# Mutations in a minibinder against Shewanella sediminis Ssed_2836

Target, the UPF0227 protein Ssed_2836: MILYLHGFDATSPGNHEKMRQLQFIDKDVRLVSYSTLHPKHDMQHLLNEVSRQLQQSDDSDPIIIGVGLGAYWAERIGFLNGIRSVLINPNLNPQENMVGRIDRPEEYADIAGKCVSEFRGKNQGKALVILSRKDQVNDNQSVSEQLGGFYQICWDEEQPHKFPVLASHLPQINLFKQA

Starting minibinder, 71 residues: GRRYRRSAANEVYQIIWLIEMGIDIDNMEAEIQQAEARLSSLPGEERAEYERLLAEARQKLDLAKEELRNQ

In silico complex, binder last:
């Protein structure tokens, strides 16, 4: 089973494109939708819904995959469920870059300051990070520096921020899921 | 390989996170009691870490409850 978390643009066609490609690895690909607008509510919703989906599967090696803001959540929810995550162009600073885009961006600062601080040390090797060199939204060099001590970093030379084409990375994602 | 199972430690991390965020506090006493009931069934090293995490969760819950009483 592969759980998929969309980015801030929940209706991006790139979400469906990635989910369809992931079906070459595993036919059981499930979208877990969340508001993107209400961080504390999204936290509780994602915890509850991911737990429910895991209970409805016999897969011994489920993974959670997210893009942008969805990767921010995939890392945390993945850790809290003890499952591997794939982080595509992750948003590491929603407390900063969501200001002016949602009503209560301070909820991300509260989450960052309180919840399971230093969790990456307890999550060593449990995520695969895929970064676009052509990403004009993220500072992916900084992302690689922050995450490279904990997780394997894979660079892509072609894809934009929303990463519509996963095809060249599917073999590595499959090996990571089964590791 | 076998069926996916959440580790005992990950269960307690979720409880701690919810308490820290002030989410679902009224249910956290029951959640901690259920987690404590599993303690004797865990192997040595896993049990020791679980015990330490439960003690932390209990302390945080007691502080959160005391704050609510003082409002």
């Amino acid at each position: 089973m592969i759980l998929y978390l969309h980015g801030f643009d929940a209706t991006s066609p790139g979400n469906h494109e990635k989910m369809r490609q992931l079906q070459f690895i595993d036919k059981d690909v499930r979208l877990v939708s969340y508001s993107t607008l209400h961080p504390k509510h999204d936290m509780q919703h994602l915890l509850n819904e991911v737990s429910r989906q895991l209970q409805q599967s016999d897969d011994s090696d489920p993974i959670i995959i997210g893009v942008g803001l969805g990767a921010y959540w995939a890392e945390r929810i993945g850790f809290l469920n003890g499952i591997r995550s794939v982080l595509i162009n992750p948003n590491l600073n929603p407390q900063e870059n969501m200001v002016g885009r949602i009503d209560r961006p301070e909820e991300y600062a509260d989450i960052a300051g309180k919840c399971v601080s230093e969790f990456r040390g307890k999550n060593q090797g449990k995520a695969l990070v895929i970064l676009s060199r052509k990403d004009q939204v993220n500072d992916n060099q900084s992302v690689s520096e922050q995450l490279g001590g904990f997780y394997q970093i894979c660079w892509d030379e072609e894809q934009p921020h929303k990463f519509p084409v996963l095809a060249s990375h599917l073999p590595q994602i499959n090996l990571f899921k089964q590791a | 390989g076998r069926r996916y199972r959440r580790s005992a430690a990950n269960e307690v991390y979720q409880i701690i996170w919810l308490i820290e965020m002030g989410i679902d506090i009224d249910n956290m006493e029951a959640e901690i009691q259920q987690a404590e009931a599993r303690l004797s069934s865990l192997p040595g090293e896993e049990r020791a870490e679980y015990e330490r995490l439960l003690a932390e969760a209990r302390q945080k819950l007691d502080l959160a409850k005391e704050e609510l009483r003082n409002q």

The binder meets the target through its N-terminal loop and first helix. In the loop, Y4 lies against target L54, S60, P62 and I83, and R3 forms a salt bridge with target D58. Along the helix, N10, Y13, Q14, W17 and M21 cover a largely hydrophobic surface that includes target M43, L47, F79, L80, I111 and C115. Target K40, K114 and K122 also line the site.

All structures and effects reported here come from a computer model's assessment of the interface, not from measurement. Each step mutates the best design so far, called the reference, and is compared with it. Residues belong to the binder unless marked as the target's.

Step 1. Q14->L + W17->K makes the modelled interaction far weaker, and the starting design remains the reference. There, Q14 hydrogen-bonds to the backbone of target L80, and W17 covers target M43, L47, L80, C115 and V116. The mutant cannot be placed reliably. Leucine's inability to make that bond and lysine's charge on a hydrophobic surface are both plausible causes.

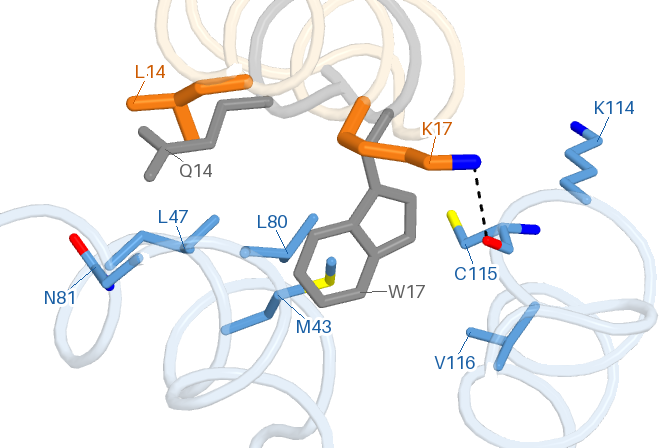
W17->K and Q14->L near target M43, L47, L80 and C115, with old side chains in gray, new ones in orange and target residues in blue. These views use one predicted model apiece and draw its polar contacts as dashes; a bond that most other predictions lack is treated as absent in the text.

Step 2. Q14->H + M21->D is predicted to diminish binding and is dropped. In the reference, M21 rests against target K40, M43 and I111, where a short, charged aspartate probably fits poorly. Histidine may also fail to reproduce the hydrogen bond of Q14. The mutant's position is too uncertain to check either idea.

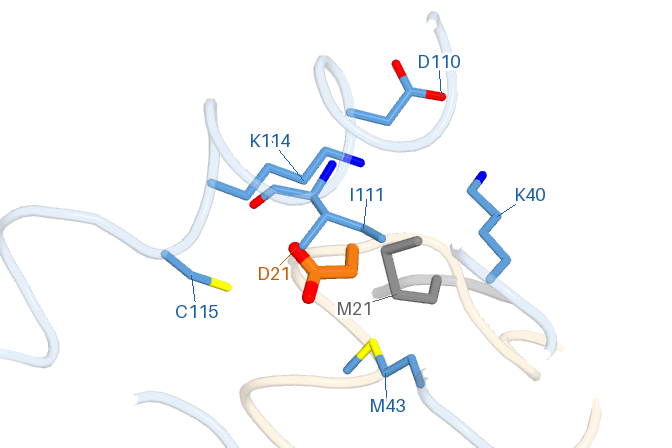
M21->D with target K40, M43, D110 and I111.

Step 3. Y13->E + I23->A leaves predicted binding about the same, so the reference stands. Glutamate keeps the tyrosine's contact with target F79 and replaces its packing against target K122 with a salt bridge. Alanine, in the loop after the first helix, loses contact with target Q44, while the N-terminal loop gains backbone hydrogen bonds to target D59 and S60. These changes may offset one another.

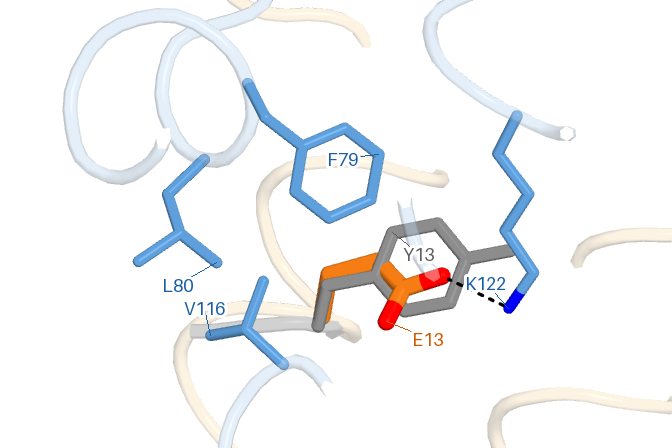
Y13->E with target F79, L80, V116 and K122.

Step 4. With Y4->P + W17->L, the modelled interaction gets slightly weaker, and neither mutation is kept. Proline gives up both the packing of Y4 and its hydrogen bond to the backbone of target N81. Leucine still reaches target M43, L80, C115 and V116, but not L47. New hydrogen bonds from R5 to the backbone of target L54 and S57 may soften the loss.

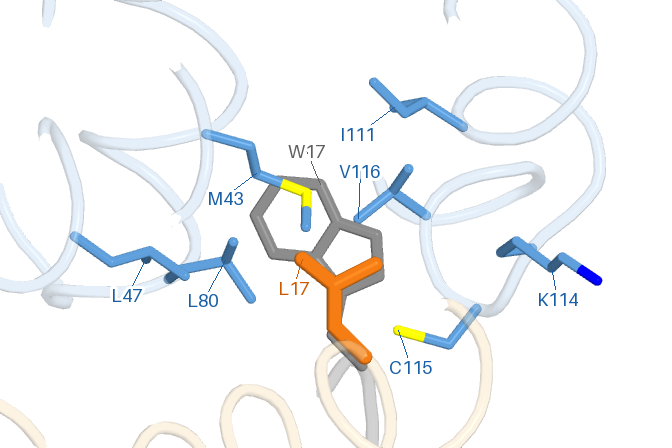
W17->L with target M43, L47, L80, C115 and V116.

Step 5. Y4->W + I23->G has no clear effect on predicted binding and is not adopted. Like tyrosine, tryptophan lies against target L54, P62 and I83 and hydrogen-bonds to the backbone of target N81, suggesting that either ring can serve here. Glycine only grazes target Q44, a further hint that the I23 side chain contributes little.

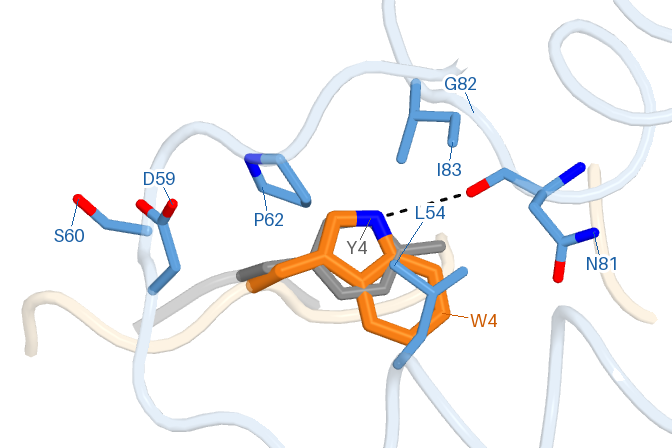
Y4->W with target L54, P62, N81 and I83.

Step 6. Y4->K + Y13->D weakens the modelled interaction and is discarded. No dependable bound arrangement emerges. Both mutations replace a packed ring with a charge, one beside target L54, P62 and I83 and the other beside target F79. Since glutamate is tolerated at position 13 in step 3, the lysine is the likelier cause, although the shorter aspartate may contribute.

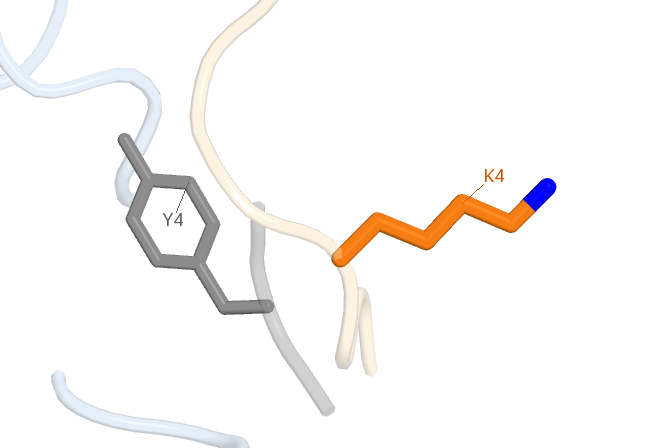
Y4->K, with the old binder laid onto the new pose and no target residue near enough to be drawn.

Step 7. Predicted binding diminishes with R3->Y + M21->E, leaving the reference unchanged. Tyrosine cannot form the salt bridge with target D58, and glutamate brings a charge to the place where methionine meets target M43 and I111. The mutant's placement is uncertain, but the resemblance to step 2 suggests that acids suit position 21 poorly, perhaps also because target D110 is close.

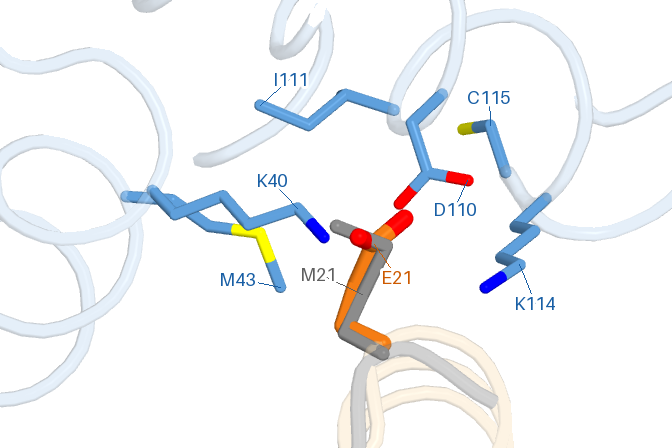
M21->E with target K40, M43, D110 and I111.

Step 8. Y4->L + W17->F + I23->S gives a weaker modelled interaction and is set aside. Leucine makes a backbone hydrogen bond with target S60 but none of the packing contacts of Y4. Phenylalanine trades target L47 and L80 for I111 and K114, and serine hydrogen-bonds to target Q44. The lost packing at position 4 is a plausible cause, though it is not isolated.

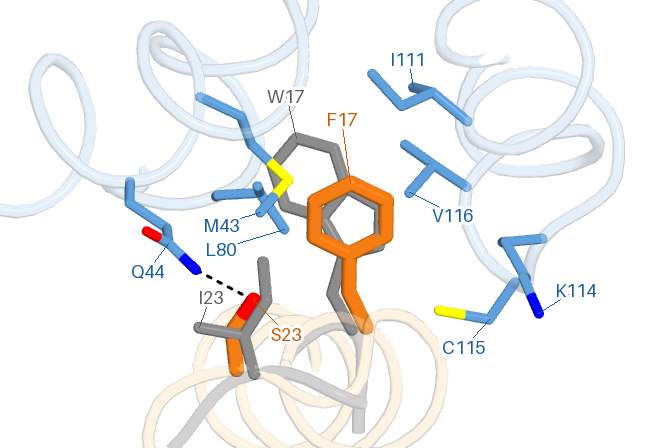
W17->F and I23->S with target M43, Q44, L80, I111 and K114.

Step 9. R2->K + R3->K is predicted to boost binding, and the mutant becomes the reference. Position 2 shifts its faint contact from target S60 to D58. Position 3 loses its salt bridge with target D58 and its hydrogen bond to target Q55, and only brushes that stretch of the target. Y4 gains a backbone hydrogen bond with target D59, so the loop may settle differently, but the lysines' own contacts do not explain the gain.

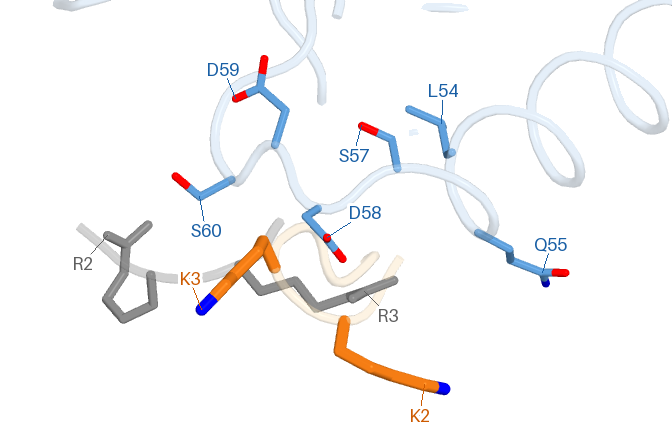
R3->K and R2->K with target Q55, S57, D58, D59 and S60.

Step 10. With G1->S + S40->P, the modelled interaction gets weaker, and the pair is not kept. G1 only skims target D58, and neither new residue has a lasting contact with the target. Elsewhere, N10 loses a hydrogen bond to the backbone of target F79, and L18 leaves target L47. Proline lacks a backbone NH and may distort the second helix, indirectly disturbing the binding face.

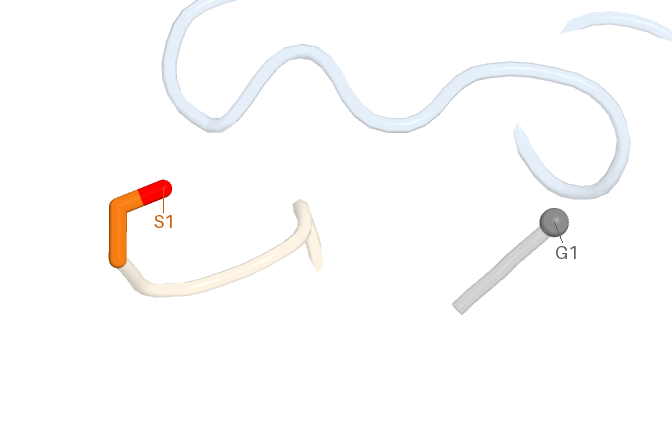
G1->S, with the old binder overlaid on the new pose and no target residue close enough to appear.

Step 11. G1->S + Y13->F makes the modelled interaction stronger, and both mutations are carried forward. Phenylalanine meets target F79 and K122 just as tyrosine does, so the hydroxyl appears unnecessary, while S1 has no stable contact. The contacts offer no clear reason for the gain. Because G1->S appears here too, the proline is the more likely cause of the loss in step 10.

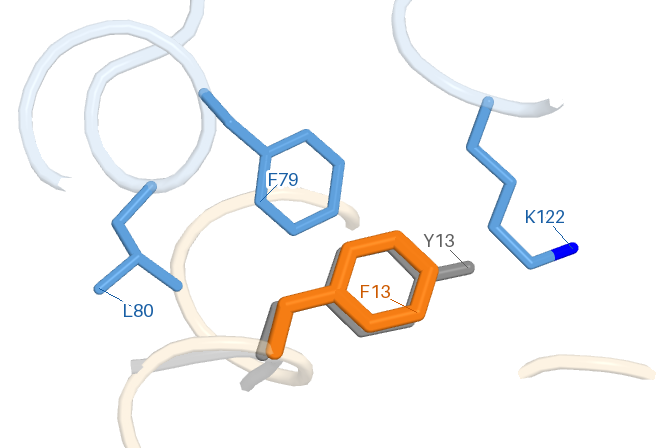
Y13->F with target F79, L80 and K122.

Step 12. W17->F + I23->Y leaves the modelled interaction essentially unchanged, and the reference stays. At position 17, the smaller ring keeps target M43, L80 and C115 but exchanges target R76, F79 and F119 for L47, I111 and K114. Tyrosine retains the contact of I23 with target Q44, reaches target L47 and hydrogen-bonds to the backbone of target K40. Q14 and L18 lose target L47, so packing seems merely redistributed.

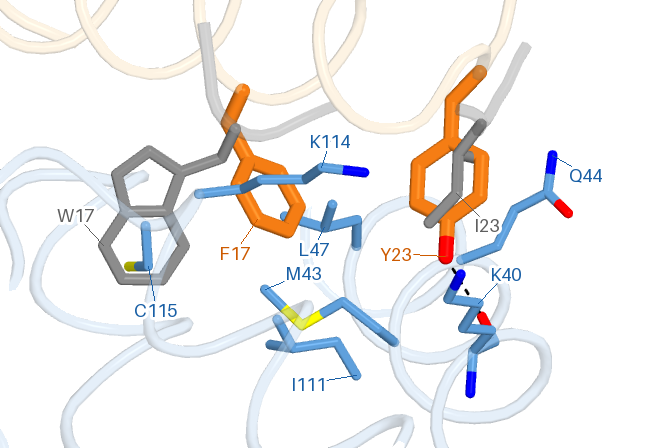
W17->F and I23->Y with target K40, M43, Q44, L47 and C115.

Step 13. R6->I + F13->L + W17->Q slightly boosts predicted binding and gives a new reference. Isoleucine loses the arginine's hydrogen bond to target N81, and leucine keeps target F79 but not K122. Glutamine covers less than tryptophan yet retains target M43, L80 and C115. Meanwhile, Y4 regains the backbone bond to target D59 lost in step 11, and L18 reaches target Q44. Smaller side chains may let the binder seat better, but no single mutation can be credited.

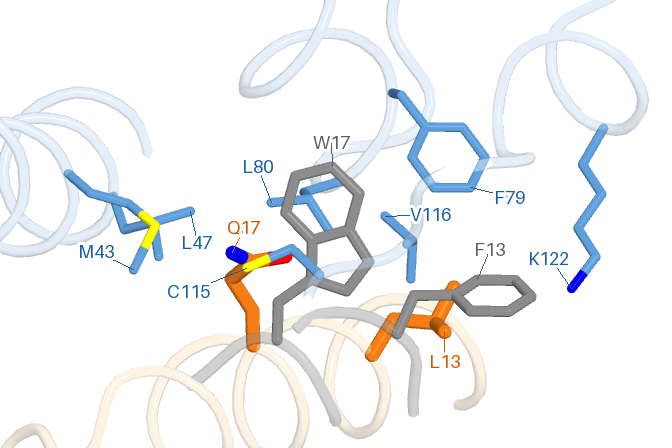
W17->Q and F13->L with target M43, F79, L80, C115 and K122.

Step 14. E20->G + P43->E makes little difference to predicted binding and is not retained. E20 lies against target K114, which glycine hardly reaches, and binder position 43 sits in a loop with no lasting target contact before or after. The contact with target K114 seems dispensable, although new hydrogen bonds between K2 and target S60 could mask a cost.

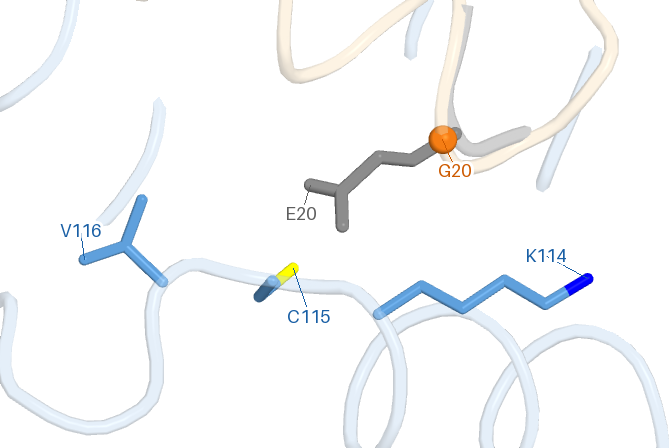
E20->G with target K114, C115 and V116.

Step 15. After K3->R + L13->Y + I15->L, the modelled interaction is about as strong as before, and the reference holds. Arginine keeps the contacts that K3 now makes with target Q55 and D58 and adds a hydrogen bond to the backbone of target S57. Tyrosine extends from target F79 to V116 and K122, while position 15 stays out of the interface. Contacts lost by N10, L18 and E20 may cancel these additions.

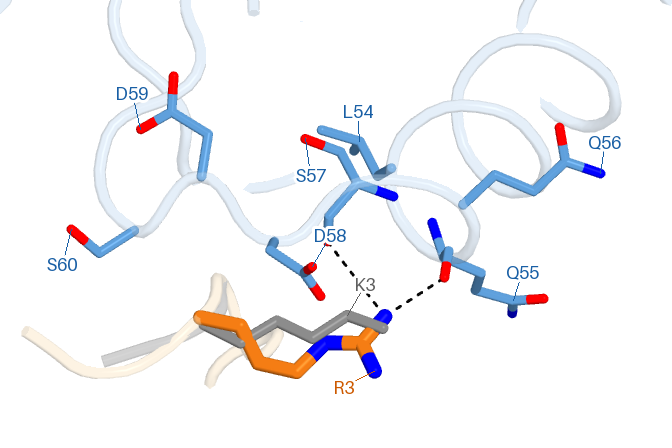
K3->R with target Q55, S57 and D58.

Step 16. K3->E + I6->N + Q14->V is predicted to diminish binding greatly and is discarded. The mutant has no reliable position on the target. In the reference, Q14 lies against target L47 and L80 and hydrogen-bonds to target N81 and the L80 backbone. Valine cannot form these bonds and is less suited to a helix. Glutamate may also repel target D58, whereas I6 has little contact to lose. Together with steps 1 and 2, this points to Q14 as important.

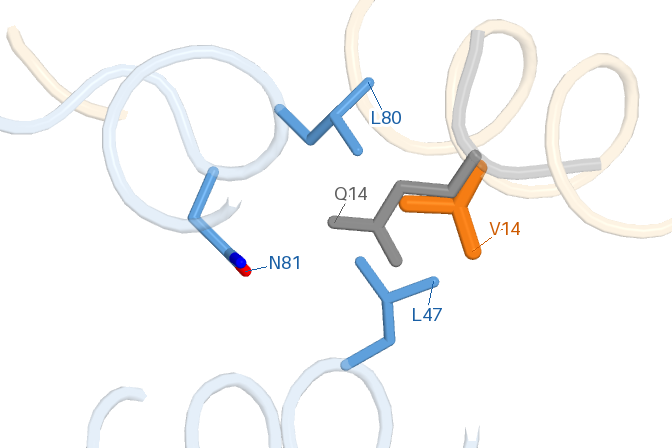
Q14->V with target L47, L80 and N81.

Step 17. E20->G + M21->I is roughly neutral for predicted binding and is not carried forward. Isoleucine preserves the methionine's contacts with target K40 and M43, and meets target C115 in place of D110 and I111. Glycine again gives up most of the contact with target K114. Set beside steps 2 and 7, this suggests that hydrophobic character matters more than exact shape at position 21.

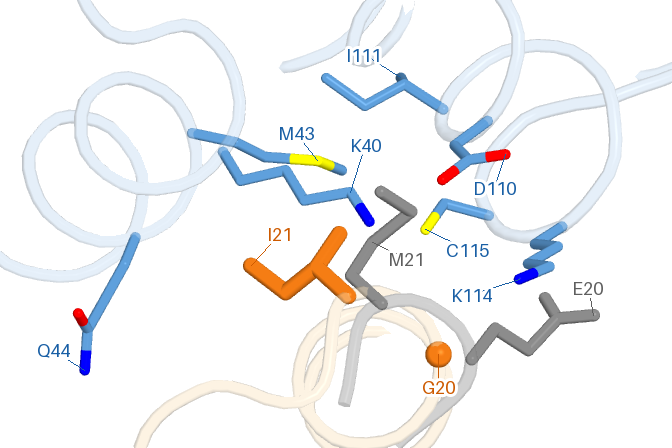
M21->I and E20->G with target K40, M43, I111, K114 and C115.

Step 18. E20->G + N27->K brings no clear change in the modelled interaction, so the reference is kept. Position 27, in the second helix, does not engage the target with either side chain, and glycine only brushes target K114. N10 gains hydrogen bonds to the backbone of target F79 and L80, while L18 and M21 lose some packing. Once more, the E20 side chain appears optional.

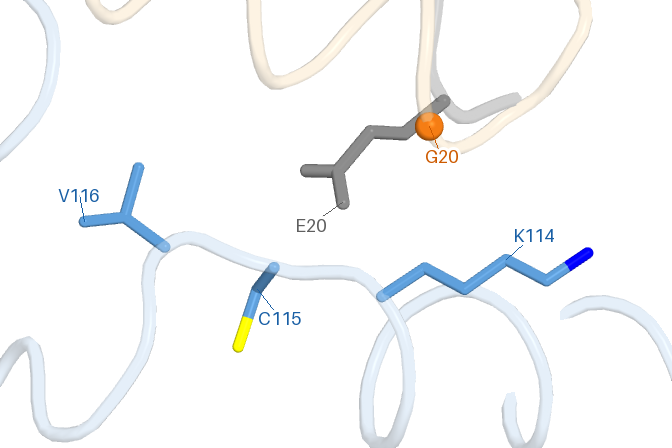
E20->G beside target K114, C115 and V116.

The best design overall is the reference from step 13, which differs from the start by G1->S + R2->K + R3->K + R6->I + Y13->L + W17->Q. Its modelled interaction is far stronger than that of the starting design, and its interface is predicted with moderate confidence.

Final minibinder: SKKYRISAANEVLQIIQLIEMGIDIDNMEAEIQQAEARLSSLPGEERAEYERLLAEARQKLDLAKEELRNQ

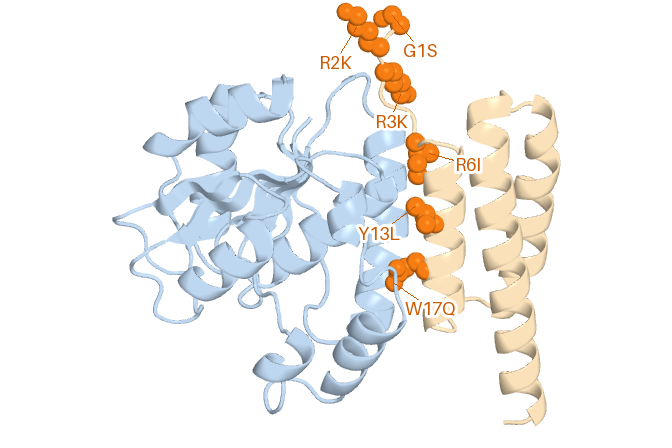
The whole final complex, with the target in pale blue, the binder in pale orange and side chains that differ from the start as orange spheres.

The predictions favor a binder anchored at positions 4, 14 and 21, although this is an inference because every step combines mutations. Position 4 suits an aromatic hydrogen-bond donor, tyrosine or tryptophan, that covers target L54, P62 and I83 and reaches the backbone of target N81. Position 14 suits glutamine, which combines packing against target L47 and L80 with hydrogen bonds to target L80 and N81. Position 21 suits a hydrophobic side chain, methionine or isoleucine, against target K40 and M43.

The supporting positions allow more variety. Position 13 reaches target F79 with leucine, an aromatic ring or even glutamate, and glutamine at position 17 is enough to cover target M43, L80 and C115. Lysines at positions 2 and 3 are favored as a pair, though arginine at 3 is also tolerated, and positions 20 and 23 accept even glycine. The changes to avoid are those that accompany weaker predicted binding: replacing Q14, removing the ring at position 4, placing an acid at 21 and, on thinner evidence, an acid at 3, lysine at 17 or proline in the second helix.